Editing a minibinder against Immunity protein 50

The starting design was an 82-residue minibinder built from beta strands, one of which lay alongside a strand of its target, Immunity protein 50 from Streptomyces. All structures and effects on binding described here are a prediction model's presumably reasonable guesses, not measurements.

Target sequence: MSWTSLLRNPEGITSVYQGNPPDLVGVQLHEVVLRTDGQTLTLRLDLARYPEQPPRKWAVQRFNTTQVEISFSGIKEIALEGFGTDIRADVSLTSENGVTLDVTSSEARIRAVADTVFISKLTAYANEV

Starting design: DKEEIELKYKEDDKGDKKEKYKFETDNFKLTLNIEVKGGKHSLSLELKAKSGAKVEVRLRFKDNELTITIEQDPKDLKIKLQ

The two are predicted to dock like this:
């Protein structure tokens, strides 16, 4: 089962990838945001694969990297351990009495339990190759 | 308008260190423990906020640097550093 099936709003990302979105293995984690308003956690990350048939807006700008902000609402538990400055991670989402987030990397570990998960931002940019 | 505090840590910082930061206002308490030992980094973060308080803590990983930003709206912000 794809992680996108757990999203409250899967349509945007599934449309961009013609129903075949990438998994969350080997993603580049750029930002973690905690907000007390709504007890939310947001991860900003680059997906490991750019779509083969990108939206026209992205294609004409010669973008090569998809970035998502994945937001978790109703955080009940959160543990954040370790850090680095260049975090390449595997992100696991599971559905057991809500949504369980587990981010693992050589530098950091993030675990959280939340009520819902959704994409709060989906964009692209040109990353230097 | 929002109040903002920013901390930066570079990956090339040398030597063992242990730092503890406490940020305390009328609306929240934030404790950051940062330890570097044997080239290994660890961070622990504890945030306790009063009901209704709007606090944002942002961790950004870029350019061999960790930036921690703490943002709050209210006027009567008092911050103690340890």
């Amino acid at each position: 089962m794809s992680w996108t099936s757990l999203l409250r709003n899967p349509e945007g990302i599934t449309s961009v990838y013609q129903g075949n979105p990438p998994d969350l293995v080997g993603v580049q984690l750029h930002e973690v945001v905690l907000r007390t308003d709504g007890q939310t956690l947001t991860l900003r990350l680059d997906l490991a694969r750019y779509p083969e048939q990108p939206p026209r807006k992205w294609a004409v700008q010669r973008f090569n990297t998809t970035q998502v902000e994945i937001s978790f609402s109703g955080i009940k538990e959160i543990a954040l351990e370790g850090f680095g400055t260049d975090i390449r991670a595997d992100v696991s989402l599971t559905s057991e009495n809500g949504v369980t987030l587990d981010v693992t990397s050589s530098e950091a570990r993030i675990r959280a339990v939340a009520d819902t998960v959704f994409i709060s931002k989906l964009t692209a940019y040109a990353n230097e190759v | 308008d929002k109040e903002e505090i920013e901390l930066k840590y570079k990956e090339d910082d040398k030597g063992d260190k242990k730092e503890k930061y406490k940020f305390e206002t009328d609306n929240f308490k934030l404790t950051l423990n940062i330890e570097v030992k044997g080239g290994k980094h660890s961070l622990s973060l504890e945030l306790k906020a009063k009901s209704g308080a709007k606090v944002e803590v942002r961790l950004r990983f870029k350019d061999n640097e960790l930036t921690i930003t703490i943002e709050q709206d209210p006027k009567d912000l008092k911050i103690k550093l340890q």

The binder's fifth strand, Val55 to Phe61, made backbone hydrogen bonds along the target from His30 to Thr36. Binder Glu56 formed a salt bridge with target Arg35, while Arg58 and Arg60 paired with target Glu31. Nearby, binder side chains rested against target Leu80, Phe83 and Thr85. Each mutant was made from the best design so far, called the reference, and compared with it. Residues below are the binder's unless marked as the target's.

With R60E, predicted affinity fell sharply. Arg60 had paired with target Glu31 despite lying near target Arg44, and the mutant could not be placed with confidence. A negative charge facing that glutamate probably turned attraction into repulsion.

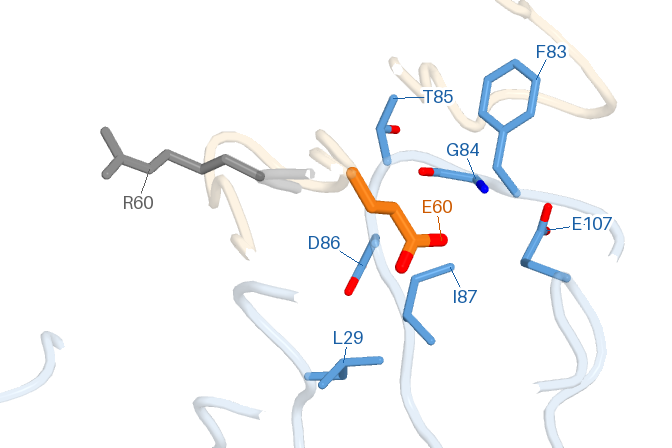
R60E laid onto the earlier pose, with the old side chain gray, the new one orange, and target residues including Leu29, Phe83 and Thr85 blue. Each close-up shows one of several predicted models, with close polar atoms joined by dashes; the discussion ignores those that don't recur across predictions.

L43N improved predicted binding and became the reference. On the fourth strand, Leu43 had leaned on target Leu80. Asn43 instead paired its backbone with target Gly82, lay against target Phe83 and hydrogen-bonded to that residue's backbone. Leu45 also gained a backbone bond to target Leu80, so better pairing along this second target strand plausibly explains the gain, which came even though Arg60 lost its salt bridge.

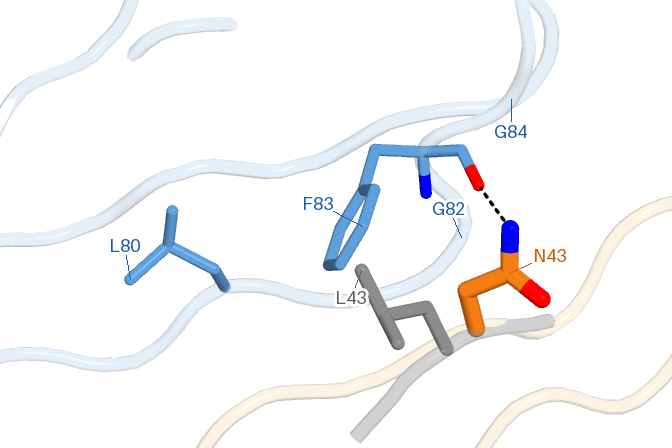
L43N with target Leu80, Gly82, Phe83 and Gly84.

E11K left predicted binding about unchanged and was not kept. Glutamate and lysine both reached from a loop to target Thr85, an uncharged partner that apparently accepted either charge.

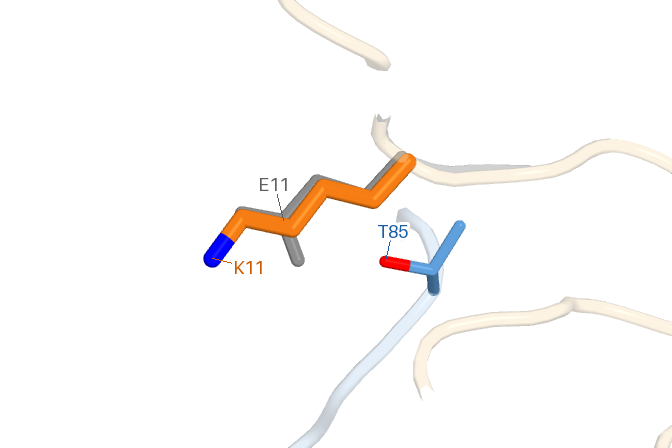
E11K beside target Thr85.

E11D+L45R+F61D scored far below the reference, with no reliable placement on the target. Leu45 had nestled among target Leu34, Leu80 and Phe83, and Phe61 against a patch including target Leu29, Phe83 and Ile87. Burying charges on such greasy surfaces is costly and was the likely problem, though no edit was tested separately.

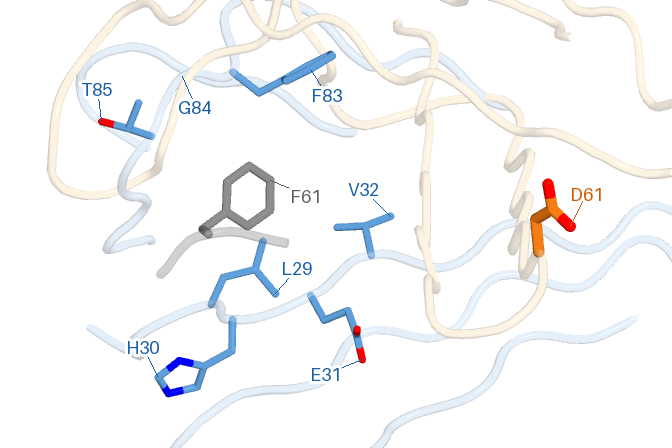
F61D laid onto the earlier pose, with target Leu29 to Val32 and Phe83 to Thr85.

Predicted binding was reduced by Y9F+S51G+L66V. Position 9 only grazed target Thr85 either way, and Gly51 just reached target Gln39. On the sixth strand, the shorter Val66 still met target Phe83 and Thr85 but lost target Gly84, suggesting looser packing against that loop.

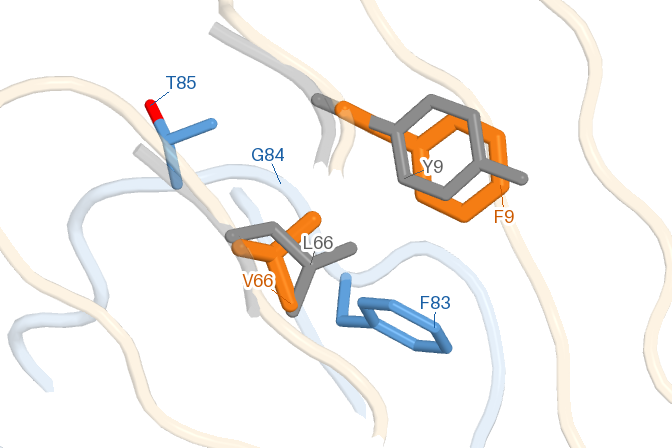
L66V and Y9F with target Phe83, Gly84 and Thr85.

E11D+A53I+V57L was much less likely to bind, by the model. Asp11 drew back from target Thr85, Ile53 lost a backbone bond to target Asp37, and Leu57 kept its backbone bond to target Leu34 but lost valine's packing there. The larger side chains may have fitted poorly at this end of the strand pair.

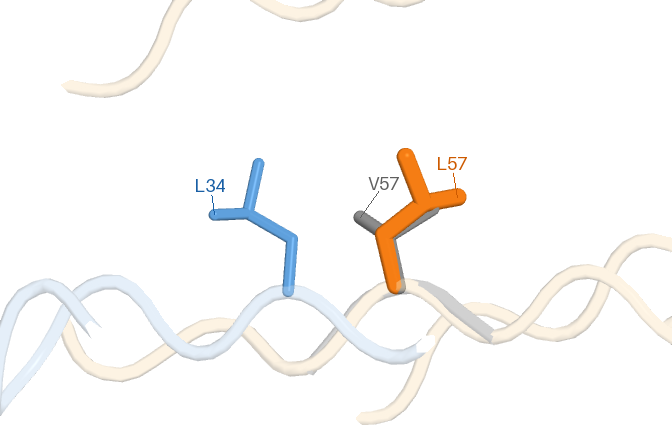
V57L beside target Leu34.

H41A+S44P+R58K caused a large fall in predicted affinity. Ala41 let go of target Gly84 and Thr85, Pro44 left target Glu81, and Lys58 lacked arginine's salt bridge to target Glu31. Asn43 also lost its hydrogen bonds to the target. Proline has no backbone NH and suits strands poorly, so it may have distorted its neighbour's pairing.

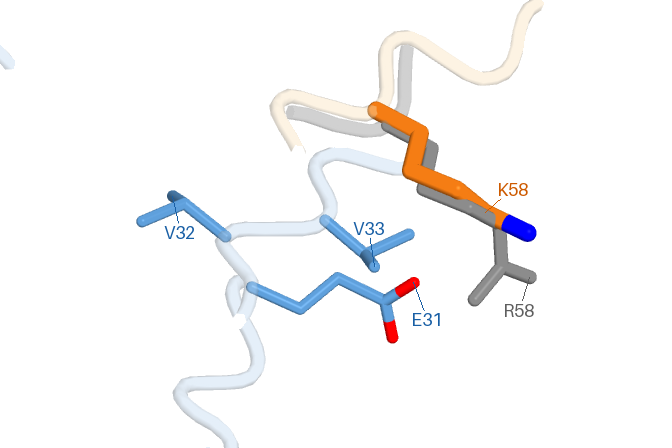
R58K with target Glu31, Val32 and Val33.

L66V alone scored below the reference. Contact with target Gly84 again disappeared, and Ser44 and Leu45 lost packing against target Glu81 and Leu80, respectively. This edit could therefore account for the earlier decline in combination with Y9F+S51G.

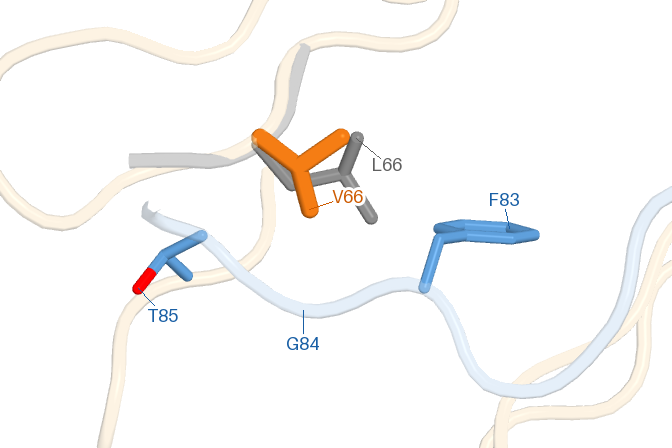
L66V with target Phe83, Gly84 and Thr85.

With S42N+E56R+N64G, predicted affinity rose, and this mutant became the reference. Loop positions 42 and 64 only skimmed the target before and after. Arg56 stayed on target Val33 but traded a salt bridge with target Arg35 for a nearby like charge. Elsewhere, Arg60 regained its bridge to target Glu31 and Phe61 reached target Asp86. The edited residues' own contacts do not explain the gain.

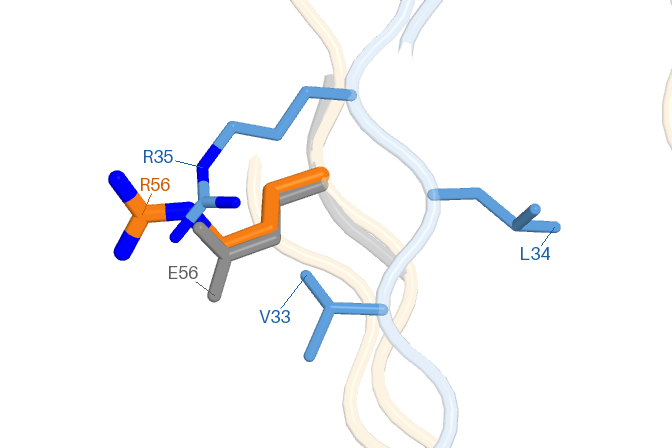
E56R with target Val33, Leu34 and Arg35.

On this reference, L66V greatly reduced predicted binding. Valine kept target Phe83 and Thr85 and this time added target Gly84, so losing that glycine contact cannot be the general explanation. Leu47 came away from target Thr36 and Phe61 from target Asp86, hinting that leucine helped seat the wider sheet.

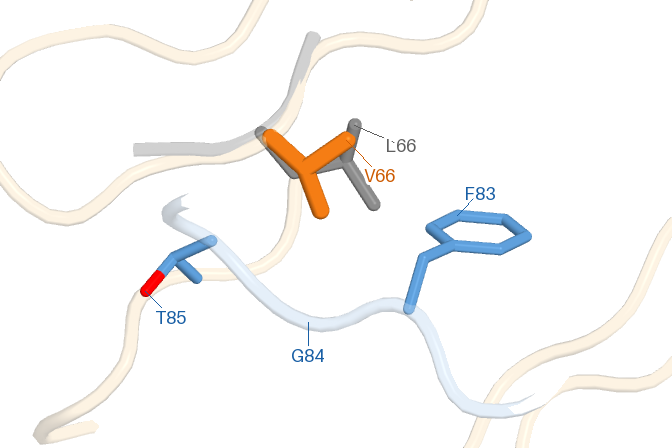
L66V against target Phe83 to Thr85.

L32I+S44K+L81H scored far below the reference, and its binding pose was uncertain. Leu32 and Leu81 had made no lasting target contact, while Ser44 had only brushed target Leu80, Glu81 and Phe83. An effect on the binder's own fold is possible, but the contacts give no answer.

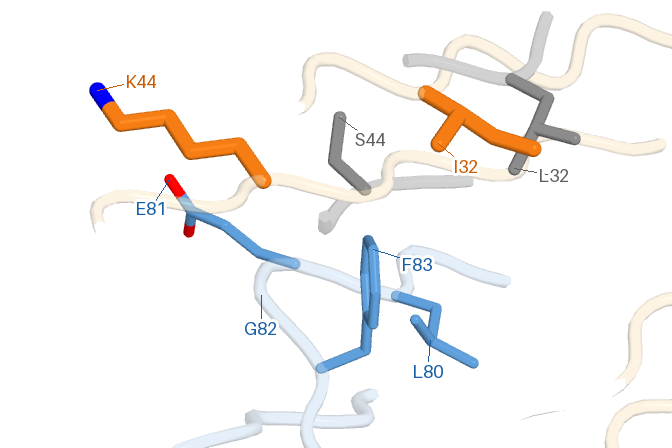
S44K and L32I with target Leu80 to Phe83.

Predicted affinity also fell steeply with L32I+S44K+L66V. Lys44 gained a salt bridge to target Glu81, Ile32 stayed off the target, and Val66 kept leucine's partners. However, Lys40 lost a bridge to target Glu107, and Leu59 its packing on target Val32. Since L66V alone had been very costly, the effect of the other edits is unclear.

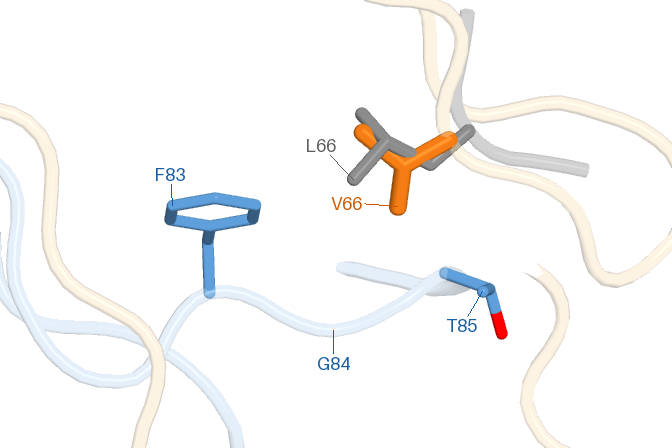
L66V near target Phe83, Gly84 and Thr85.

The reversion R56E scored about level with the reference, which kept Arg56. Glu56 restored the salt bridge to target Arg35 while Arg60 lost its own, perhaps an even trade. This suggests that the earlier gain owed more to S42N, N64G or both than to E56R.

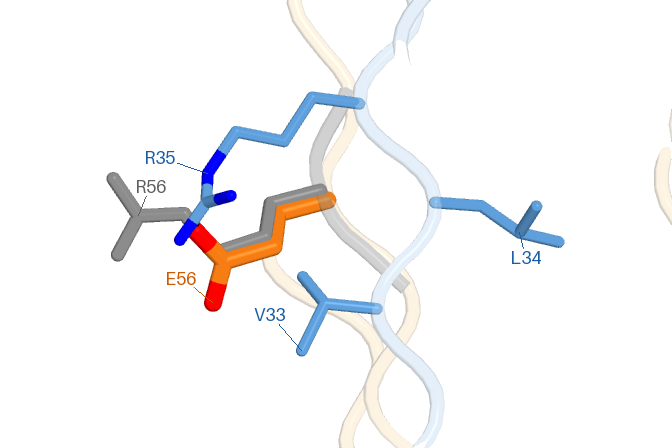
R56E with target Val33, Leu34 and Arg35.

E11K+Y21H+I79Y was more likely to bind, by the model, and was carried forward as the reference. Lys11 touched target Thr85 as glutamate had, and positions 21 and 79, on the second and seventh strands, stayed clear of the target. The contacts leave the gain unexplained, although the earlier neutral result for E11K points toward the other edits or the combination.

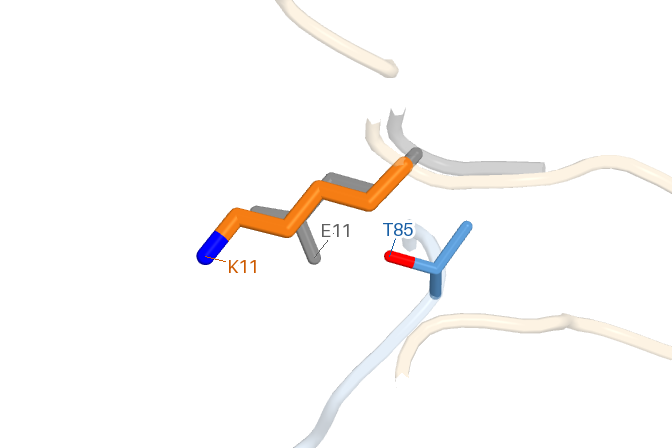
E11K next to target Thr85.

S44V sharply lowered predicted affinity. Both side chains lay against target Glu81, but Lys40 lost its salt bridge to target Glu107. A branched, nonpolar group may suit that acidic neighbour less well than a small hydroxyl, though the local contacts hardly explain so large a drop.

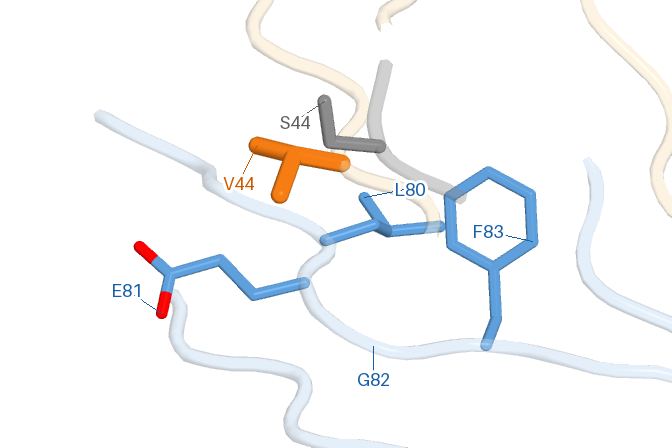
S44V with target Leu80, Glu81, Gly82 and Phe83.

For S44N+L59N+L66T, predicted binding was greatly reduced, and no dependable complex emerged. Leu59 had covered target Val32 and Phe83, and Leu66 target Phe83 and Thr85. Making both polar probably stripped hydrophobic packing from the middle of the interface, with S44N possibly adding to the cost.

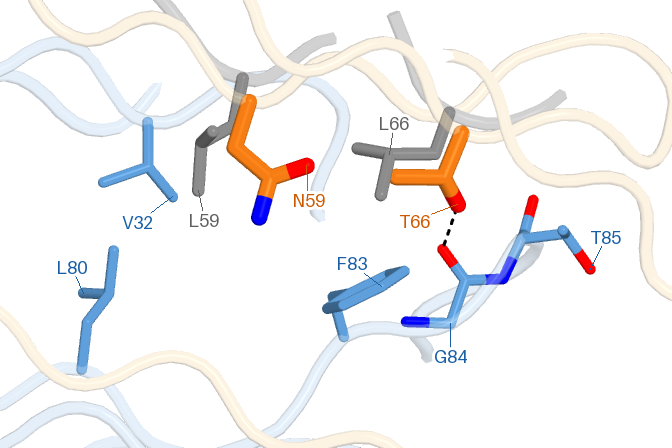
L59N and L66T with target Val32, Leu80 and Phe83 to Thr85.

S44W+A53Q+L59I scored far below the reference. Trp44 stayed on target Glu81, and Gln53 added a backbone bond to target Asp37. Ile59 kept its backbone bond to target Val32 but lost the packing there, while Leu45 came off target Phe83. Either tryptophan's bulk or isoleucine's different branching could have disturbed the fit.

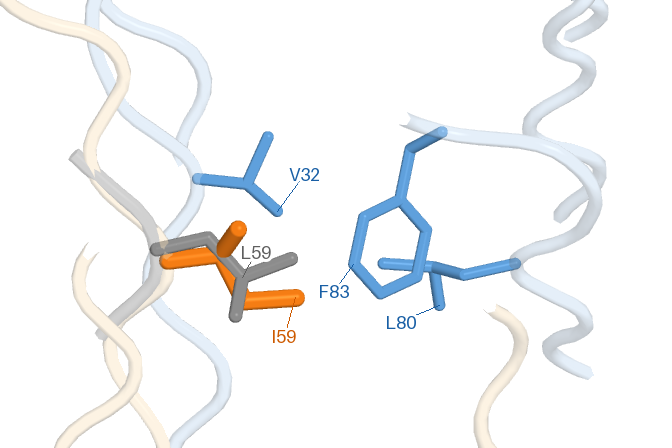
L59I with target Val32, Leu80 and Phe83.

V55E made binding less likely, by the model. The backbone bonds to target Thr36 survived, so the contacts offer no cause. Glutamate favors strands less than valine does and may have loosened the start of the fifth strand.

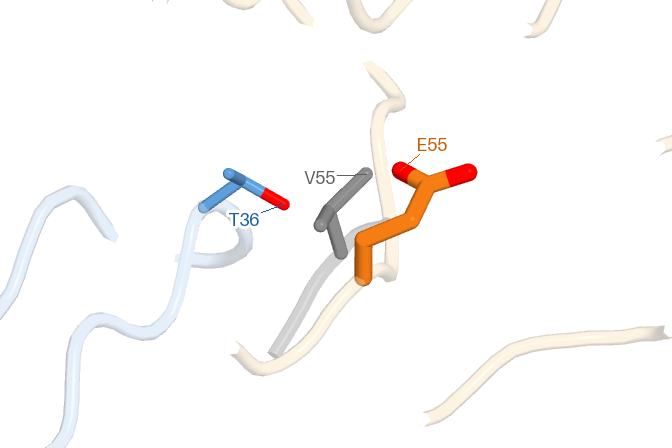
V55E beside target Thr36.

K40Y+N43F+R58S brought a steep fall in predicted affinity. Tyr40 lost the salt bridge to target Glu107. Phe43 still touched target Phe83 but made none of asparagine's hydrogen bonds. Ser58 left target Val33 and held target Glu31 by only a hydrogen bond, although Arg56 took over the salt bridge. Any of these losses could have contributed.

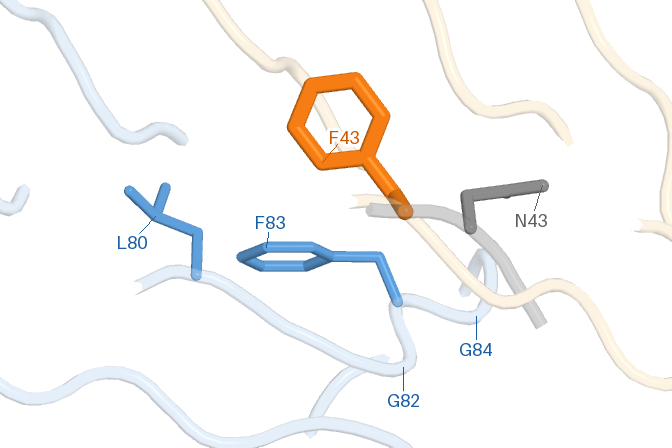
N43F with target Leu80, Gly82, Phe83 and Gly84.

The best design overall was E11K+Y21H+S42N+L43N+E56R+N64G+I79Y, which scored far above the start and had a confidently predicted interface.

Final design: DKEEIELKYKKDDKGDKKEKHKFETDNFKLTLNIEVKGGKHNNSLELKAKSGAKVRVRLRFKDGELTITIEQDPKDLKYKLQ

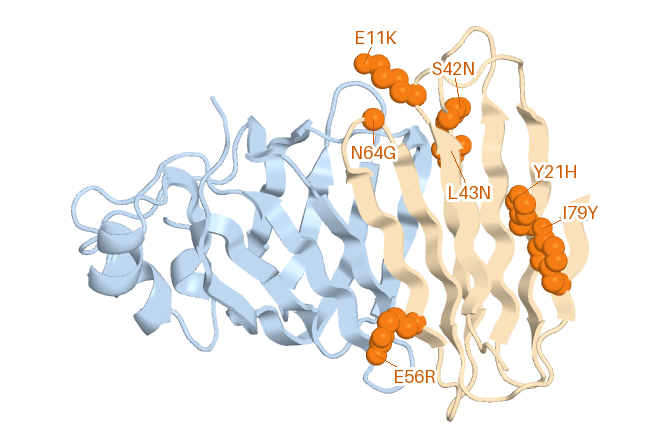
The final complex, with the target pale blue, the binder pale orange and side chains that differ from the start as orange spheres.

Against this target, the predictions favor a binder that pairs backbones along two stretches: positions 55 to 61 with target His30 to Thr36, and positions 43 to 45 with target Leu80 to Phe83. At 43 they favor asparagine, which can hydrogen-bond to the target's backbone and was the only replacement to help on its own. Around target Phe83 they favor hydrophobic Leu45, Leu59, Phe61 and Leu66, with the clearest evidence at 66, where even valine was costly.

They also favor positive side chains near the target's acids, with Arg58 and Arg60 at target Glu31 and Lys40 at target Glu107, although no single salt bridge was shown to be essential. Small, polar Ser44 and strand-friendly Val55 are worth keeping, whereas positions 11 and 56 accepted either charge. The predictions argue against glutamate at 60 or 55 and valine at 44 or 66. On the weaker evidence of combined edits, they also disfavor proline in the pairing strand and polar or charged residues in the hydrophobic cluster.